# Fitting a minibinder to a DjlA N-terminal domain protein

The binder covers a surface where target helices present small alanines, a tryptophan and a histidine, beside a loop of acidic residues and glycine. This target is a co-chaperone DjlA N-terminal domain-containing protein from Myxococcota, possibly a single domain of it.

Target sequence: MVLDQRLKKLATGVSAKEAARAHAKSLLPGESLSDAEQQMAEEFRATIEAMFLMAAVDGEISTEETDQLGASIQAIVDMHAIDDLQLDKTLEDLGAKLGRDGWHARLESVAQRIQTDEGKAFAFRLAAGVAFIDDHVAHAEAAAIDALAAKLGISDDESNQILREVQEDLFGGS

Starting binder, 74 residues: MSEEERERRATIRREFEVAMHMLDRLLAQAPDDPEFRRAVEEARRKAREAYARGEPVPWEEVDELIRLGRERRR

Predicted structure:
Amino acid sequence: MVLDQRLKKLATGVSAKEAARAHAKSLLPGESLSDAEQQMAEEFRATIEAMFLMAAVDGEISTEETDQLGASIQAIVDMHAIDDLQLDKTLEDLGAKLGRDGWHARLESVAQRIQTDEGKAFAFRLAAGVAFIDDHVAHAEAAAIDALAAKLGISDDESNQILREVQEDLFGGS
Amino acid sequence: MSEEERERRATIRREFEVAMHMLDRLLAQAPDDPEFRRAVEEARRKAREAYARGEPVPWEEVDELIRLGRERRR
Repeated sequence: MVLDQRLKKLATGVSAKEAARAHAKSLLPGESLSDAEQQMAEEFRATIEAMFLMAAVDGEISTEETDQLGASIQAIVDMHAIDDLQLDKTLEDLGAKLGRDGWHARLESVAQRIQTDEGKAFAFRLAAGVAFIDDHVAHAEAAAIDALAAKLGISDDESNQILREVQEDLFGGS
Repeated sequence: MSEEERERRATIRREFEVAMHMLDRLLAQAPDDPEFRRAVEEARRKAREAYARGEPVPWEEVDELIRLGRERRR
């Protein structure tokens, strides 16, 4: 399977590894995070949740889909930044939140927790990548991607440019 | 029409499309439970009526049915 390798291309030029380390540190008891580390950890969690929600466009996600998403995230962040058990717990917590709150409420939460324009574009890029790779129902996933862009406040012009870049990165190298 | 109103209408349409997909998947996966299937069909009808009026999807009801469907498959 080379899907995780294609998602790694989407993360080029962004410090996903540092964000993953900050999140992993936040899981350790007794650790004190700086303000910058707290922001990176929160944006990492929100980014992973955006990806998770695109994989769960029908309102739920299977264990197989969760495992595939975890492998892709490890490829993106280099597996030394967060270990498998920490990532599994993170994804398990996201599944519990999805079941408790529902897909739309979690999508709104994601949008509220990403503060910077760079962070919003990065999260949107990775979420679109998941939707394109896992796309069995193109119409519904396109609507979900567009809903995420709207909630993040990304303009139609910028979102269309990002989607073209994602398509080129995932499929243009045939 | 203002750009804000156009954007609001586009958001309602996008979310309606996602919700319809979720309810269609739920019907395709539903157990042999006529009462539950009837509840899902009613939610689809309500969502279509809300959309026709330019109103948002009733997400609380949609999300509840998804959760109940998951519990029934256990």

The binder's helix 1 lies across target W103, H104 and the alanines from A140 to A147, and reaches the V57–E60 loop. Its helix 3 meets that loop and target G102–H104. Nothing here is measured in a lab: both the structures and the outcomes are computed.

Each candidate is built on the incumbent, the best design so far, and compared with it. Replacements are always in the binder.

## 1. I66→V

With I66→V, predicted binding is stronger. Both side chains rest against target G59, while binder M22 loses its contact with target V57. Glycine leaves the loop's backbone exposed, and the shorter valine may fit it more comfortably, though the contacts show no clear gain. This candidate becomes the incumbent.

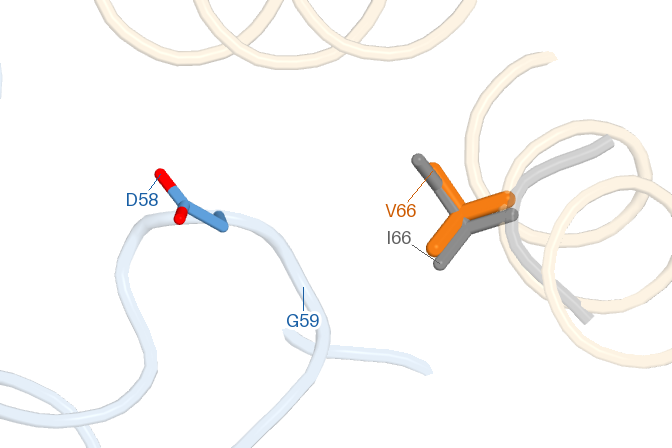
I66→V beside target D58 and G59, with the old side chain gray, the new one orange and target residues blue. Dashes in these pictures mark polar contacts in a single prediction; the description keeps to bonds found in a majority of the models.

## 2. V66→L

V66→L comes out behind in the prediction. Leucine makes no consistent contact with the target, and binder H21 and M22 lose target V137 and D58, respectively. Valine and isoleucine both branch next to the backbone and both touch target G59. Leucine branches farther out, so shape may matter more here than hydrophobicity. V66 stays.

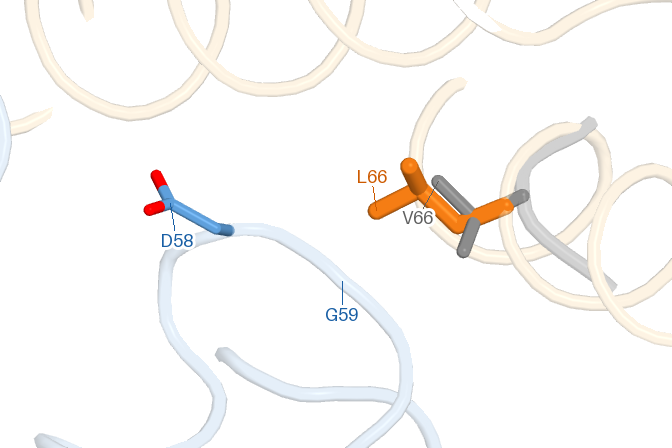
V66→L near target D58 and G59.

## 3. M22→L

The modelled interaction gets much weaker with M22→L. Methionine lies against target D58, G59 and W103, linking loop and helix, whereas the leucine variant cannot be placed reliably. A slender, flexible chain probably fits this space where a forked one does not. M22 is retained.

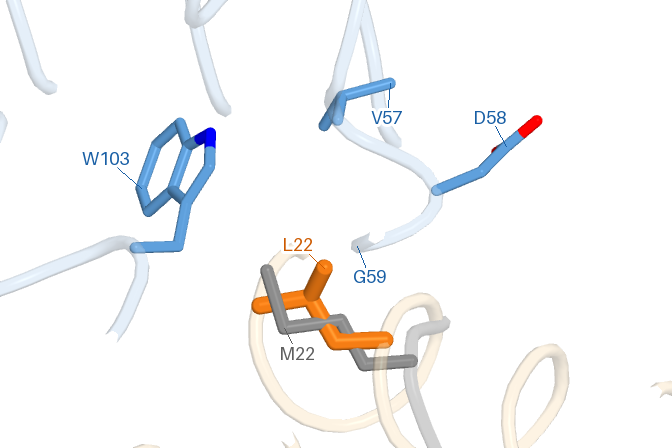
M22→L among target V57, D58, G59 and W103.

## 4. T11→S

T11→S is favored by the calculation. Threonine only grazes target A150, and serine, a methyl group smaller, has no persistent target contact. The contacts do not explain the gain, but S11 joins V66 in the incumbent.

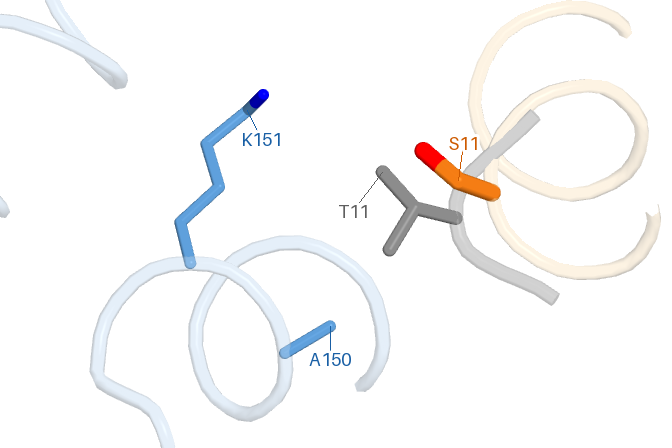
T11→S near target A150 and K151.

## 5. R70→Q

Predicted affinity is lower for R70→Q. The incumbent's arginine brushes target G59, E60 and G99, while glutamine settles against E60. The closer contact may not make up for removing a positive charge beside an acidic loop. R70 remains.

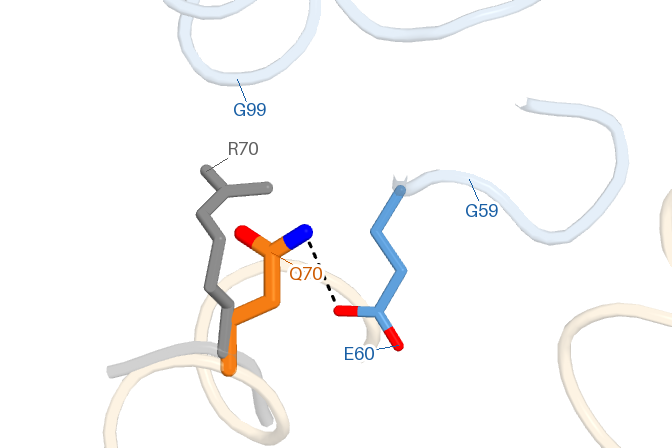
R70→Q with target G59, E60 and G99.

## 6. V18→I/R25→H

Together, V18→I/R25→H make predicted binding much stronger. Isoleucine touches the same target residues as valine, W103, A143 and A144, and its extra carbon may fill this nonpolar hollow more fully.

At binder position 25, histidine gives up arginine's salt bridge to target D58, but still rests against it, and adds contact and a hydrogen bond with target E60. Binder E15 also loses its salt bridge to target K151. Neither replacement is tested alone, so the credit belongs to the pair, and both are carried forward.

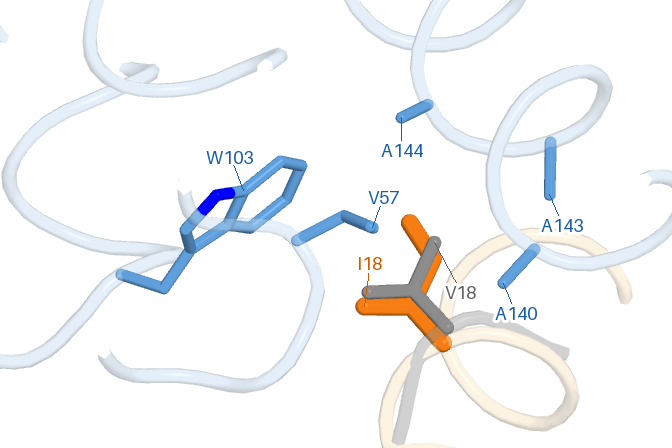
V18→I among target V57, W103, A140, A143 and A144.

## 7. I18→R

I18→R falls far behind in the prediction. Isoleucine sits against target W103, A143 and A144, but with arginine no dependable binding arrangement emerges. The likely problem is a long, charged side chain forced into a small hydrophobic site. The incumbent keeps I18.

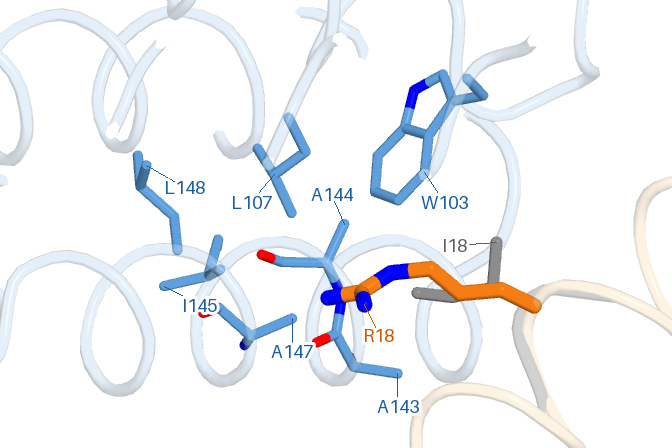
I18→R laid onto the earlier design's pose, with target W103, A143, A144 and their neighbors.

## 8. D63→K

The calculation strongly disfavors D63→K. Aspartate lies against target G102, while the lysine variant's placement is too uncertain to interpret. Lysine is longer and reverses the charge, and either change could be costly so near the target's backbone and its R100. D63 stays.

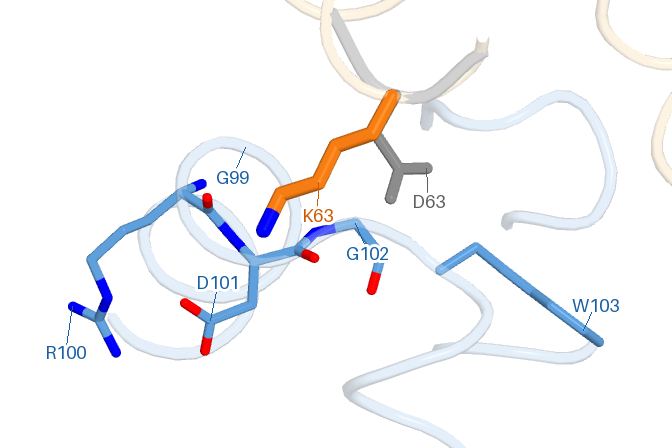
D63→K laid onto the earlier design's pose, beside target G99 through W103.

## 9. R14→F/H25→R

For R14→F/H25→R, predicted affinity is far lower. Phenylalanine keeps R14's contacts with target D146 and A147 but not A143, and leaves no positive charge to complement D146. The restored R25 forms salt bridges to target D58 and E60 in place of histidine's hydrogen bond to E60. Binder H21 loses target V57, while binder E15 regains its salt bridge to target K151.

Added salt bridges evidently do not guarantee a better prediction. The loss cannot be assigned to either replacement, and neither is kept.

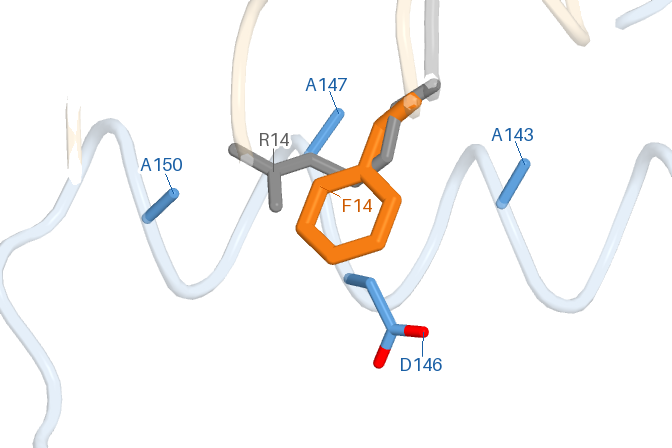
R14→F against target A143, D146, A147 and A150.

## 10. D63→W

D63→W makes the modelled interaction weaker. Tryptophan keeps the contact with target G102, adds D101 and hydrogen-bonds to the backbone of G99. Binder E15 and R70 gain salt bridges to target K151 and E60, respectively, and binder M22 touches target V57 again.

However, binder V66 leaves target G59, and binder R67 and R70 lose their hydrogen bonds to the backbone of target G99 and G59, respectively. The large ring may disturb the seating of helix 3. With lysine also disfavored, this position seems to suit a short or acidic residue, and D63 remains.

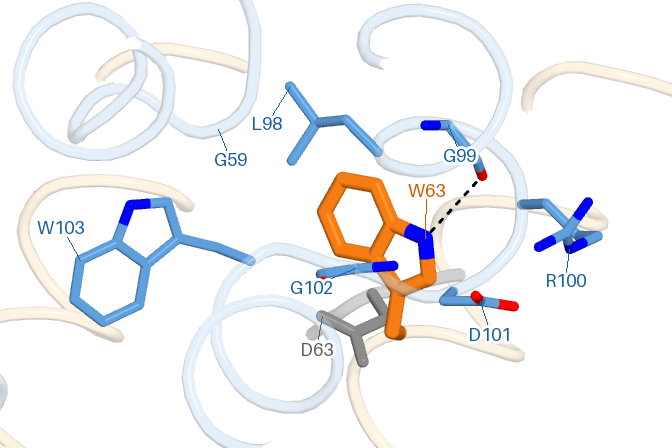
D63→W with target G59 and L98 through W103.

## 11. R70→Y

Predicted binding is weaker with R70→Y. In this incumbent, arginine hydrogen-bonds to the backbone of target G59, whereas tyrosine only skims target E60. Like glutamine, tyrosine is uncharged, which suggests that the loop prefers a long, positive hydrogen-bond donor. R70 is retained.

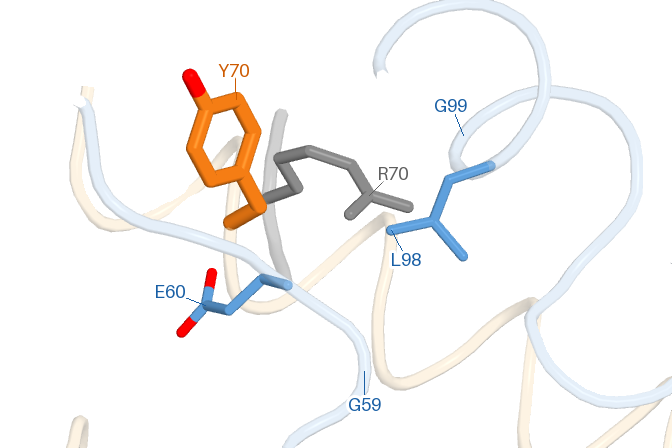
R70→Y near target G59, E60, L98 and G99.

## 12. E17→L/H21→G

The pair E17→L/H21→G is disfavored by the calculation. Leucine rests on target A143, where glutamate only grazed it and H139. Glycine keeps just a faint touch on target A140, giving up histidine's contacts with V57, D58 and V137 and its hydrogen bond to D58. Binder R70 also loses its bond to target G59.

Removing the histidine ring is a plausible cause, and glycine tends to destabilize helices, but the two effects are not separated. The incumbent stands.

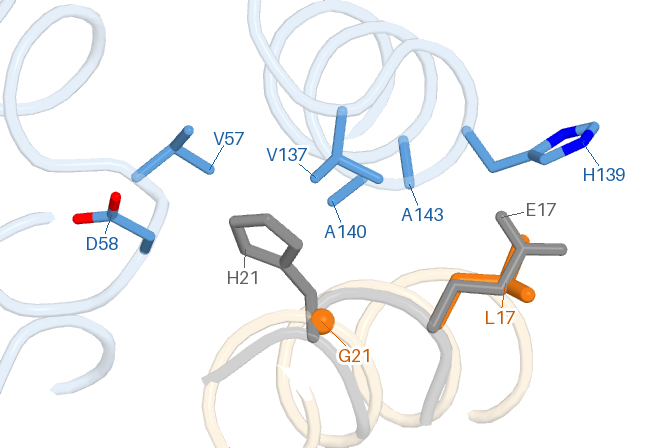
E17→L/H21→G with target V57, D58, V137, H139, A140 and A143.

## 13. E17→F/R67→Y

Predicted affinity drops sharply with E17→F/R67→Y, and the variant has no trustworthy placement. In the incumbent, E17 lightly touches target H139 and A143, while R67 hydrogen-bonds to the backbone of target G99 and R100. Tyrosine may be unable to reproduce those bonds, or phenylalanine may crowd helix 1. Either could be responsible, and both are dropped.

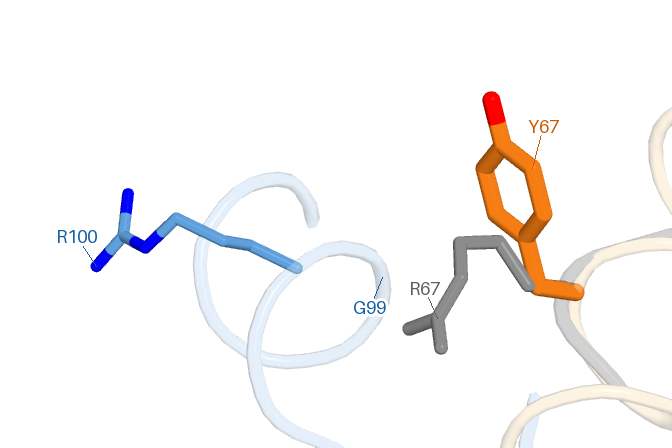
R67→Y beside target G99 and R100.

## 14. E15→R

With E15→R, the modelled interaction is much weaker. Glutamate lies against target H104 and hydrogen-bonds to it. The arginine variant adopts a different pose, in which R15 contacts target F171 and bonds to its backbone. Trading an acceptor for a positive donor probably spoils the pairing with H104, so E15 stays.

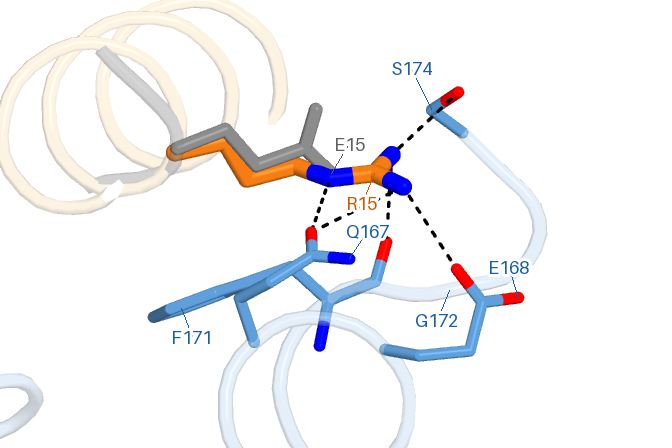
E15→R with the old binder laid onto the new pose, near target Q167, E168, F171, G172 and S174.

## 15. H21→R

H21→R comes out well behind in the prediction. Histidine nestles among target V57, D58, V137 and A140 and hydrogen-bonds to D58, whereas the arginine variant cannot be positioned with confidence. Although arginine could pair with an aspartate, this partly nonpolar site seems to suit a compact ring. H21 is kept.

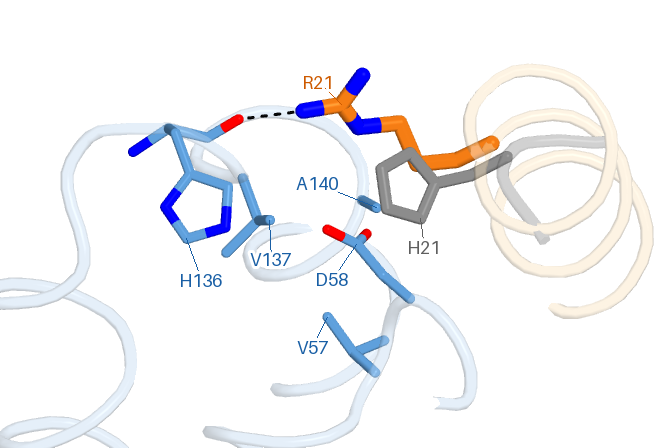
H21→R among target V57, D58, H136, V137 and A140.

## What the predictions favor

The best design is candidate 6, carrying T11→S/V18→I/R25→H/I66→V. Its predicted binding is much stronger than the starting binder's, and its interface is modelled with confidence.

Final sequence: MSEEERERRASIRREFEIAMHMLDHLLAQAPDDPEFRRAVEEARRKAREAYARGEPVPWEEVDELVRLGRERRR

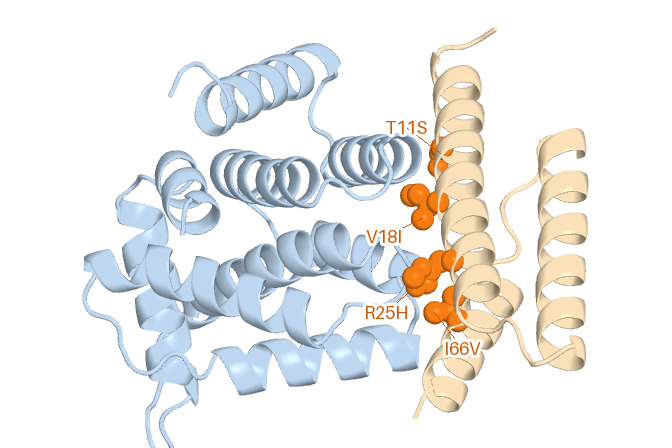
The whole final complex, with the target pale blue, the binder pale orange and side chains that differ from the start as orange spheres.

On binder helix 1, the predictions favor a branched hydrophobic residue at 18 against target W103, A143 and A144, and flexible methionine at 22 between W103 and the loop. Around these sit glutamate at 15 for target H104 and histidine at 21 for target D58 and its nonpolar neighbors. Binder H25 and R14 belong to the favored combination, though neither is tested alone. Serine is preferred to threonine at peripheral position 11.

On helix 3, the predictions favor short side chains where the target exposes glycine: aspartate at 63 facing G102 and valine at 66 facing G59. Arginine at 70 reaches the loop's backbone, and binder R67 bonds similarly to target G99 and R100, though its own contribution is not isolated. Binder W59 against target H104 and binder R73 paired with target E60 complete the interface but are never varied.

The calculations argue against arginine at 15, 18 or 21, leucine at 22 or 66, lysine or tryptophan at 63, and glutamine or tyrosine at 70. Overall, they favor close shape matching and well-placed hydrogen bonds over added bulk or extra salt bridges.